The target is a WXG100 family type VII secretion target from Streptomyces: MPGQMSNAQATRNGILALQQALAGVKRAQSDVLGTGENLSAGYRGGDGHAYQNLLTQWNGHCEVILKSLQDMINELENTGTQKAKLQQANQDAINQANAAYTQLV

The starting binder is a nanobody (VHH): QVQLVESGGGLVQAGGSLRLSCTASGRTSSLKYAAWFRQAPGKERDRVSAIILSTEATWYHDSVKGRFTISRDNAKNTVYLQMNSLKPEDTAVYYCAAAEDISGVINEDYLYWGQGTQVTVSS

Backbone model:
């Protein structure tokens, strides 16, 4: 085997990097899921419902990101070729999720 | 209507393990979040773990982190709580709870509750 990385090795390294990105998004969801432990009783009224709606939107953005990352992993496992469109959509969803997260903090 | 049924509680020695199950029936497709709560005598009901059903992202209270694991089985509409390295302080009635279109972040988001299962950890 030559000294350069095989297509299989490059594909496996790409899959591992995408799996790490998946774990990072799930960690952010975990952190957000825990923020309710600090909310006061007053947040259970109208202000609390607005905050809950924002958190639901946050989760929705995370689902889009996670689906895109999983689709890229599946593509690499099956054909290894059609990532460019998914990467753009993924970056757009990450930017929207970051904006929503900033409003939470 | 959604019904939640817990099982797996019991008496166990300190350091032991126990696995709780929560099976959902009825209109379960509307559920987005599940959680385990516990209530010791004279105490408030506290959330010990939660899971986002669509992504399986999880959260643990610091008092159980590293010892408890929440998971799900989609095929059985079941959520589990694996409890390892149990301590007498873990003695409580454990409740399964589920939430729909709301964030699952605060206790009031959880609309459906099981009847509870007793866990007793002896020293």
């Amino acid at each position: 085997m030559p000294g350069q990385m095989s297509n299989a090795q490059a594909t496996r390294n790409g899959i591992l990097a995408l799996q790490q990105a998946l774990a990072g998004v799930k960690r952010a969801q975990s952190d957000v899921l825990g923020t309710g432990e600090n909310l006061s009783a007053g947040y259970r009224g109208g202000d609390g419902h607005a905050y809950q709606n924002l958190l639901t939107q946050w989760n929705g953005h995370c689902e889009v990101i996670l689906k895109s990352l999983q689709d890229m992993i599946n593509e690499l496992e099956n054909t290894g070729t059609q990532k460019a469109k998914l990467q753009q959509a993924n970056q757009d969803a990450i930017n929207q999720a970051n904006a929503a997260y900033t409003q939470l903090v | 209507q959604v019904q939640l049924v817990e099982s797996g509680g019991g008496l166990v020695q300190a350091g032991g393990s126990l696995r709780l199950s929560c099976t959902a029936s009825g209109r379960t497709s509307s559920l987005k979040y599940a959680a385990w709560f516990r209530q010791a005598p004279g105490k408030e009901r506290d959330r010990v773990s939660a899971i986002i059903l669509s992504t399986e992202a999880t959260w643990y209270h610091d008092s159980v982190k590293g010892r408890f694991t929440i998971s799900r089985d989609n095929a059985k509409n079941t959520v589990y709580l694996q409890m390892n390295s149990l301590k007498p302080e873990d003695t409580a009635v454990y409740y399964c709870a589920a939430a729909e279109d709301i964030s699952g972040v605060i206790n009031e988001d959880y609309l459906y509750w099981g009847q509870g299962t007793q866990v007793t950890v002896s020293s």

The site is mostly helical. Binder CDR2 gathers around target Gln29 and Leu33 and reaches Glu63, CDR3 lies against target Gln52 and Leu55, and framework Arg47 forms a salt bridge with target Glu37. Numbering is sequential along each chain, with no antibody scheme. All structures, gains, losses and neutral effects here are computed, not measured. Each candidate is made from, and compared with, the best design so far, called the parent.

The first candidate combines Thr55→Ser and Ile106→Ser and is predicted to be harmful. Ser55 keeps the hydrogen bond to target Gln29 but loses threonine's packing and its backbone hydrogen bond to target Lys26. In CDR3, Ile106 rests on target Leu39 and Gln52, whereas serine finds no steady partner. Either loss could be responsible.

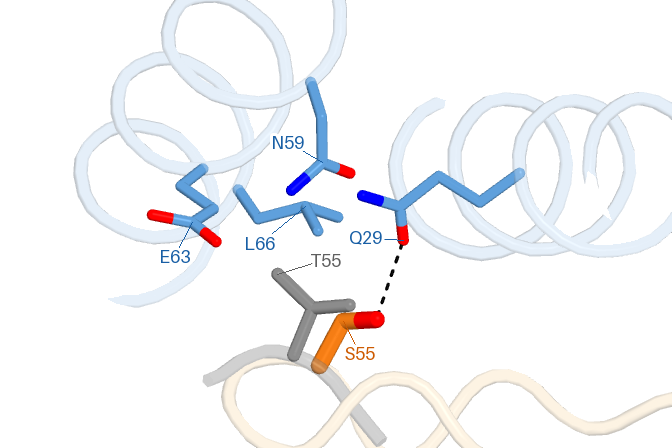
Thr55→Ser near target Gln29, Glu63 and Leu66, with the old side chain gray, the new one orange and target residues blue. Dashes in these pictures mark polar contacts in a single prediction; the description keeps to bonds found in a majority of the models.

Changing Ala57→Tyr, Thr58→Ala and Trp59→Lys in CDR2 is expected to hurt badly. In the parent, this stretch follows the target helix from Lys26 to Glu37, with the tryptophan covering target Leu33 and Gly34. The candidate cannot be placed reliably, so crowding at position 57 and loss of the broad aromatic face are only plausible explanations.

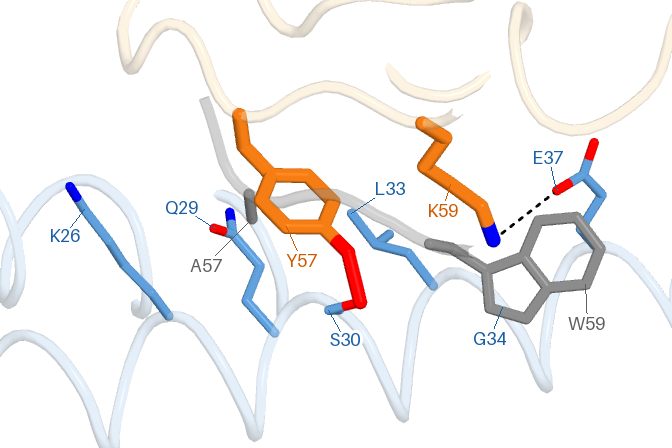
Ala57→Tyr and Trp59→Lys beside target Lys26, Gln29, Leu33 and Glu37.

With Ala57→Ile, Ile102→Phe and Ser103→Asp, the nanobody is less likely to bind, by the model. Ala57 originally sits against target Lys26 and Gln29, and both CDR3 residues touch target Gln52. No dependable pose emerges to show whether added bulk or added charge is the trouble.

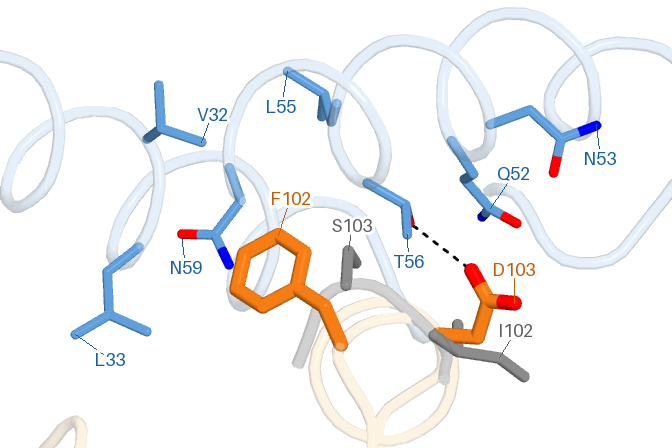
Ile102→Phe and Ser103→Asp with target Gln52, Leu55, Thr56 and Asn59.

Ile52→Thr together with Ile102→Thr is predicted to diminish binding. Thr52 only grazes target Gln29 and Leu33, where isoleucine packs, and Thr102 loses hold of target Gln52. Binder Tyr33 also replaces Ser54 as the hydrogen-bond partner of target Glu63. The smaller, more polar side chains probably cover the surface less well.

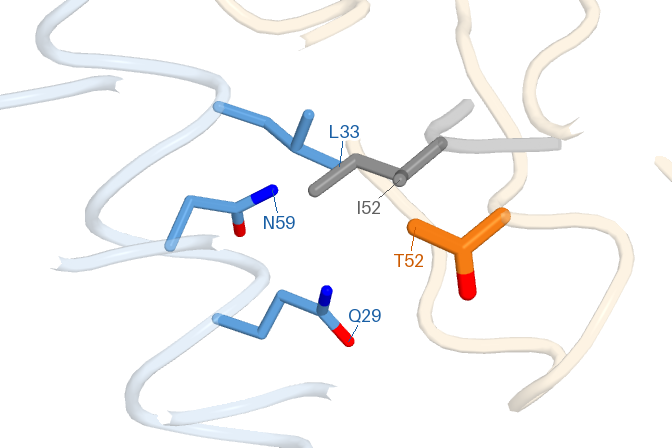
Ile52→Thr beside target Gln29, Leu33 and Asn59.

The CDR3 changes Val105→Leu, Glu108→Tyr and Tyr110→Gln are predicted to be beneficial, and this candidate becomes the parent. Leu105 brings a larger hydrophobic group to the same target residues, Leu33, Gly36 and Leu55. Tyr108 lies against target Arg44, which glutamate hardly reaches, while Gln110 brushes target Gln52. Nearby, the Ile106 backbone gains a hydrogen bond to target Arg44, and Asn107 gains one to target Gln52. The loop seems better seated, though no single change can take the credit.

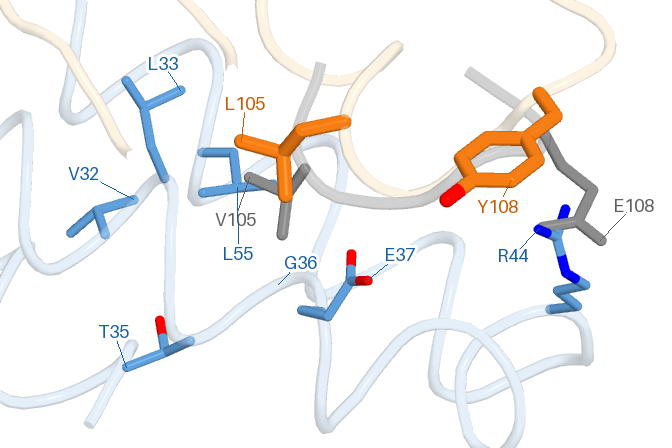
Val105→Leu and Glu108→Tyr with target Leu33, Gly36, Arg44 and Leu55.

Gly104→Tyr is predicted to be deleterious. Neither residue makes steady contact with the target, yet binder Tyr33 and Leu105 come off target Leu33, and the backbone bond to target Arg44 passes from Ile106 to Asn107. The effect looks indirect: glycine may permit a loop shape that tyrosine disfavors.

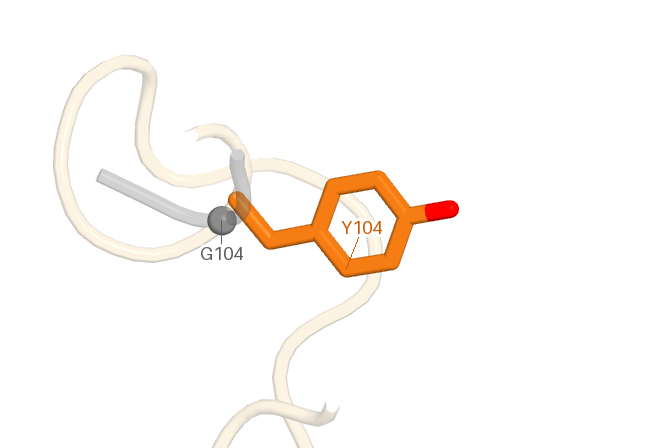
Gly104→Tyr, with no target residue close enough to be drawn.

Next door, Ser103→Gly is predicted to be neutral. Serine leans on target Gln52 and glycine scarcely meets it, which suggests that this contact contributes little. The parent keeps its serine.

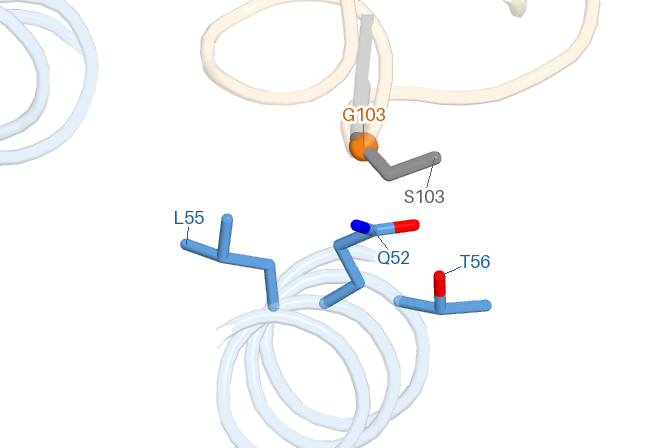
Ser103→Gly near target Gln52, Leu55 and Thr56.

Ile106→Ser on its own is expected to help, and it is carried forward. Isoleucine packs against target Tyr51, Gln52 and Leu55. Serine retains Tyr51 and adds a hydrogen bond to the backbone of target Tyr43, while the backbones of binder residues 106 and 108 pair with that of target Arg44. A small polar residue apparently lets the two loops fit together. The same change is part of the unfavorable first candidate, but there it has a companion change and different CDR3 neighbors.

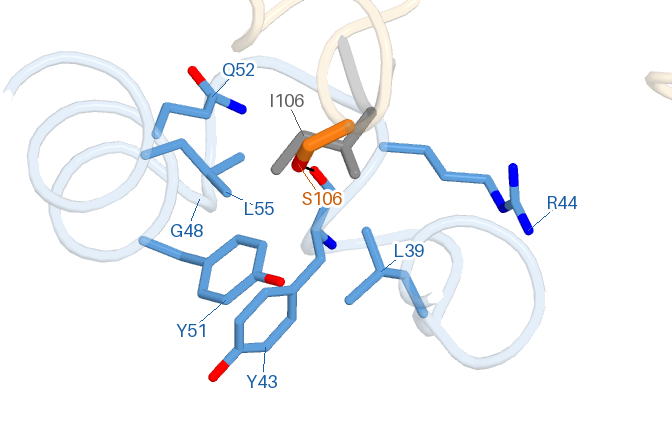
Ile106→Ser among target Tyr43, Arg44, Tyr51, Gln52 and Leu55.

In CDR2, Ser54→Gln with Thr55→Ser is predicted to boost binding, giving a new parent. Ser54 hydrogen-bonds to target Glu63; the longer glutamine bonds to that residue's backbone and packs against both it and target Leu66. Ser55 gives up Leu66, keeps its bond to target Gln29, and touches target Lys26 instead of bonding to it. Binder Lys32 also gains a salt bridge with target Glu63, and Ala50 meets target Leu33. Glutamine may be covering surface that threonine vacates, but the changes are not separated here.

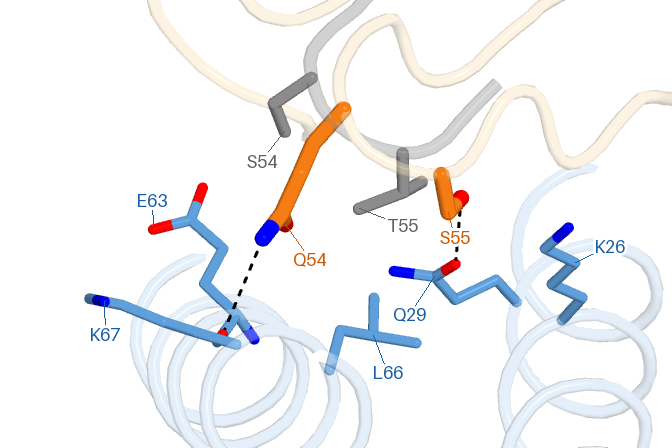
Ser54→Gln and Thr55→Ser with target Lys26, Gln29, Glu63 and Leu66.

Ala50→Val plus Tyr108→Asn is predicted to be very harmful. Val50 still touches target Leu33, but binder Tyr33 no longer does, and Leu105 leaves target Val32. Asn108 loses tyrosine's hydrogen bond and packing with target Arg44. Branched valine may crowd its neighbors, although this pair alone cannot assign the blame.

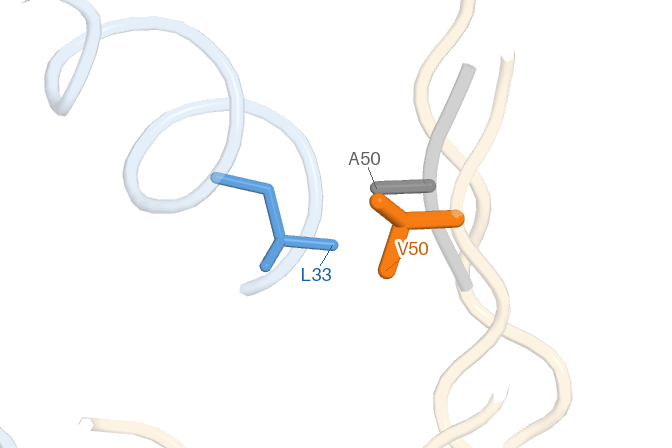
Ala50→Val beside target Leu33.

The single change Tyr108→Asp is predicted to be harmless, with no gain to justify replacing the parent. The contacts with target Arg44 disappear despite aspartate's complementary charge, as does the bond from Ser106 to target Tyr43. Tyrosine thus looks dispensable, which casts suspicion on Val50 in the previous candidate, though Asn and Asp need not behave alike.

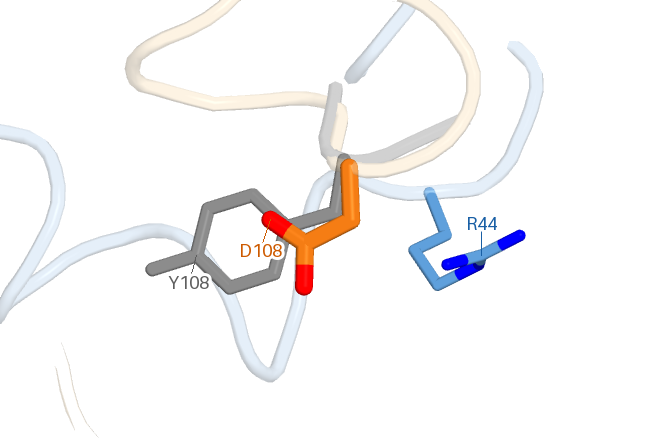
Tyr108→Asp beside target Arg44.

Ile102→Arg makes the nanobody far less likely to bind, by the model. Isoleucine sits on target Leu55 and Asn59. Arginine touches target Leu55 and Thr56 and bonds to the backbone of target Val32, but the pose shifts, separating binder Lys32 from target Glu63 and binder Tyr33 from target Leu33. A long, charged side chain seems to fit this largely nonpolar spot only at the expense of CDR1.

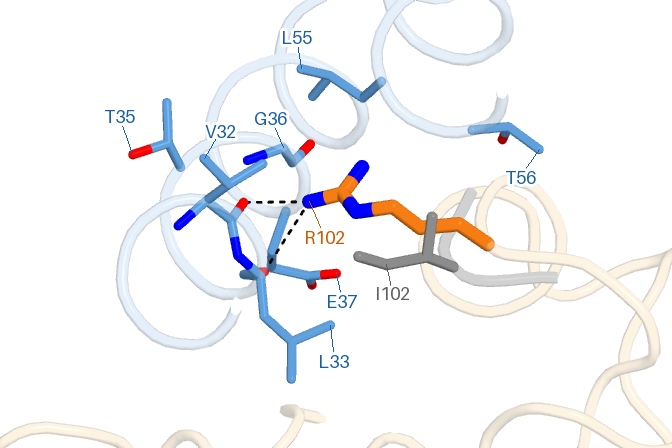
Ile102→Arg among target Val32, Leu33, Leu55 and Thr56.

Pairing Ser103→Tyr with Asn107→Gln is expected to hurt severely. Tyr103 touches target Gln52 as serine does, but Gln107 loses asparagine's hydrogen bond and most of its contact there. The same CDR1 contacts with target Glu63 and Leu33 vanish again. Extra bulk at 103, an overlong amide at 107, or both may disturb the fit.

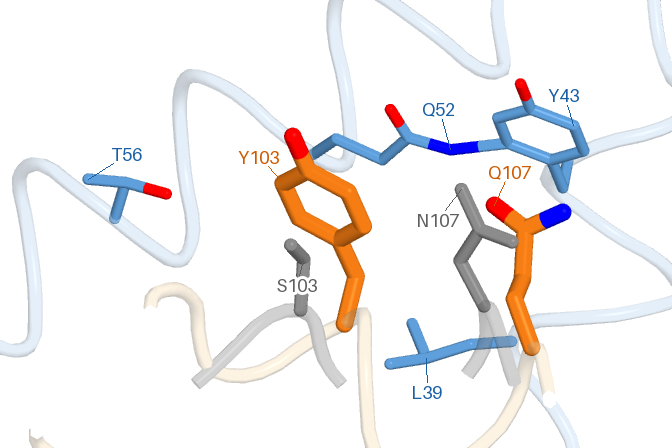
Ser103→Tyr and Asn107→Gln near target Tyr43, Gln52 and Thr56, with the old binder laid onto the new pose.

Ile102→Phe with Tyr108→Asp is predicted to be strongly deleterious. Phenylalanine adds target Leu33 and Thr56 to isoleucine's partners, but binder Ala50 loses target Leu33, Leu105 loses target Val32, and Asp101 loses its bond to target Thr56. Asp108 again lets go of target Arg44. Since that change is neutral alone, phenylalanine is the likely cause, perhaps gaining its contacts by displacing its neighbors.

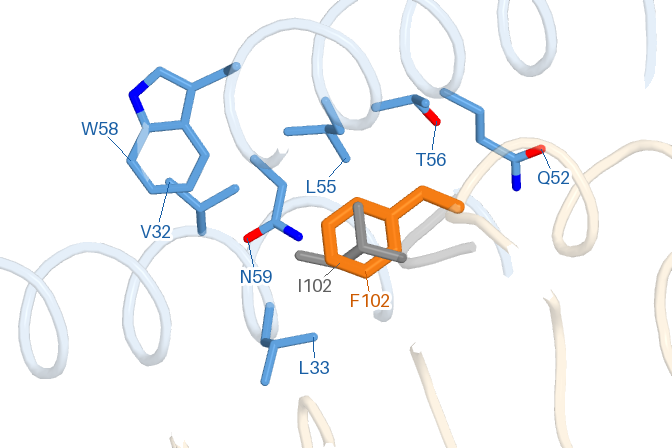
Ile102→Phe among target Leu33, Leu55, Thr56 and Asn59.

A candidate carrying Ala57→Leu and Tyr108→Lys is predicted to diminish binding sharply. It has no trustworthy pose, so any explanation rests on the parent. Leucine may be too large for alanine's place against target Lys26 and Gln29, and lysine would bring a positive charge near target Arg44.

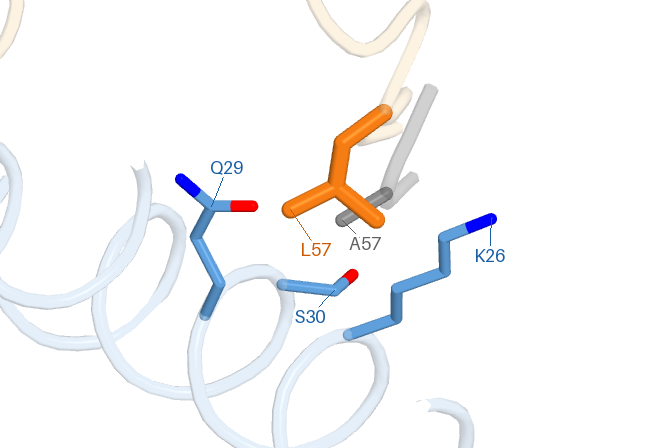
Ala57→Leu beside target Lys26, Gln29 and Ser30.

Asp101→Tyr and Leu105→Phe together are predicted to be harmful. Tyr101 touches target Thr56 without aspartate's hydrogen bond. Phe105 leaves the target's Val32, Leu33 and Leu55 for a patch around its Leu39, Tyr43 and Tyr51. The pose shifts, and binder Gln54 loses its bond to target Glu63. The ring may not fit where leucine does.

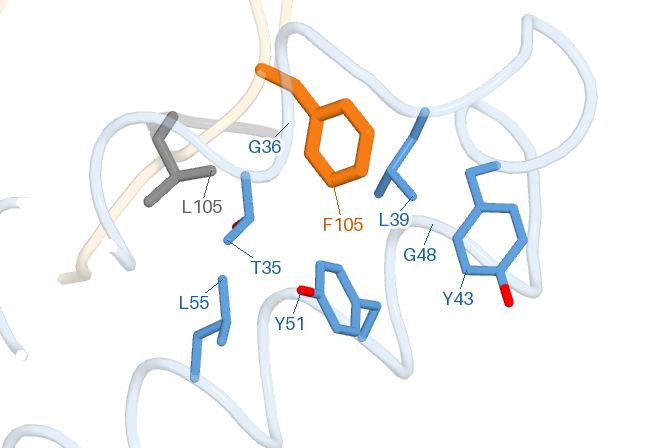
Leu105→Phe with target Gly36, Leu39, Tyr43, Tyr51 and Leu55.

With Tyr33→Arg and Ala50→Leu, binding is much less likely, by the model. Both original residues contact target Leu33, and the new complex is too uncertain to read. Placing a charge and extra bulk around that hydrophobic side chain is a plausible cause.

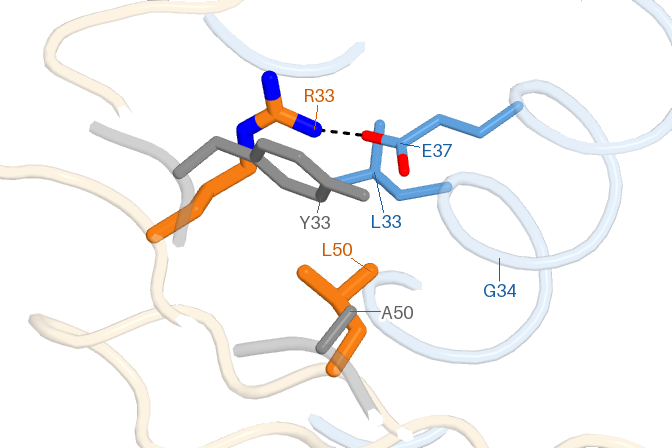
Tyr33→Arg and Ala50→Leu near target Leu33, Gly34 and Glu37.

Combining Lys32→Met, Tyr33→Asn and Tyr108→Leu is expected to hurt greatly. Methionine cannot form the salt bridge with target Glu63, Asn33 hardly reaches target Leu33, and Leu108 drops away from target Arg44. Hydrogen bonds from binder Gln54 and Asp101 go too. Given the tolerance for Asp108, the CDR1 changes are the likelier cause, though neither is tested alone.

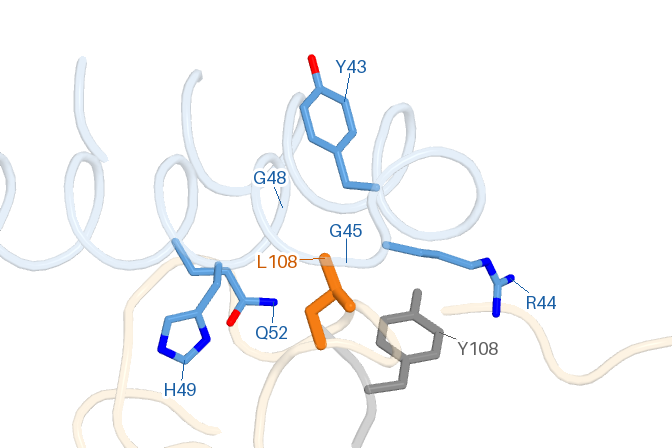
Tyr108→Leu near target Tyr43, Arg44 and Gln52, with the old binder laid onto the new pose.

The best design overall carries Ser54→Gln, Thr55→Ser, Val105→Leu, Ile106→Ser, Glu108→Tyr and Tyr110→Gln. It has a confidently modelled interface and is predicted to be far more likely to bind than the starting nanobody.

Its sequence is: QVQLVESGGGLVQAGGSLRLSCTASGRTSSLKYAAWFRQAPGKERDRVSAIILQSEATWYHDSVKGRFTISRDNAKNTVYLQMNSLKPEDTAVYYCAAAEDISGLSNYDQLYWGQGTQVTVSS

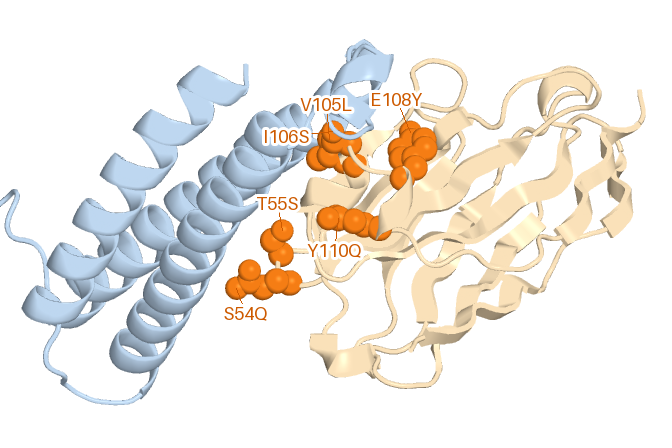
The whole final complex, with the target pale blue, the binder pale orange and side chains that differ from the start as orange spheres.

The predictions favor a closely fitted hydrophobic center over target Val32, Leu33 and Leu55. The binder supplies it with aliphatic Ile52, Ile102 and Leu105, aromatic Tyr33 and Trp59, and a small Ala50. Binder Ala57 also seems best left small, although the evidence for most of these positions comes from combined changes.

Around that center, they favor polar groups of suitable reach. Binder Ser106 meets the target's Tyr43–Arg44 backbone and is the only gain isolated to a single change. Binder Lys32 and Gln54 engage target Glu63, while Ser55, Arg47, Asp101 and Asn107 pair with target Gln29, Glu37, Thr56 and Gln52, respectively. Glycine at binder position 103 and aspartate at 108 are each tolerated.

The changes to avoid, by these predictions, are arginine or phenylalanine at binder position 102, tyrosine in place of Gly104, and probably added bulk at 50, 57 or 105. A larger side chain can make new contacts of its own and still leave the design worse off, so check that the surrounding contacts with target Leu33 and Glu63 survive.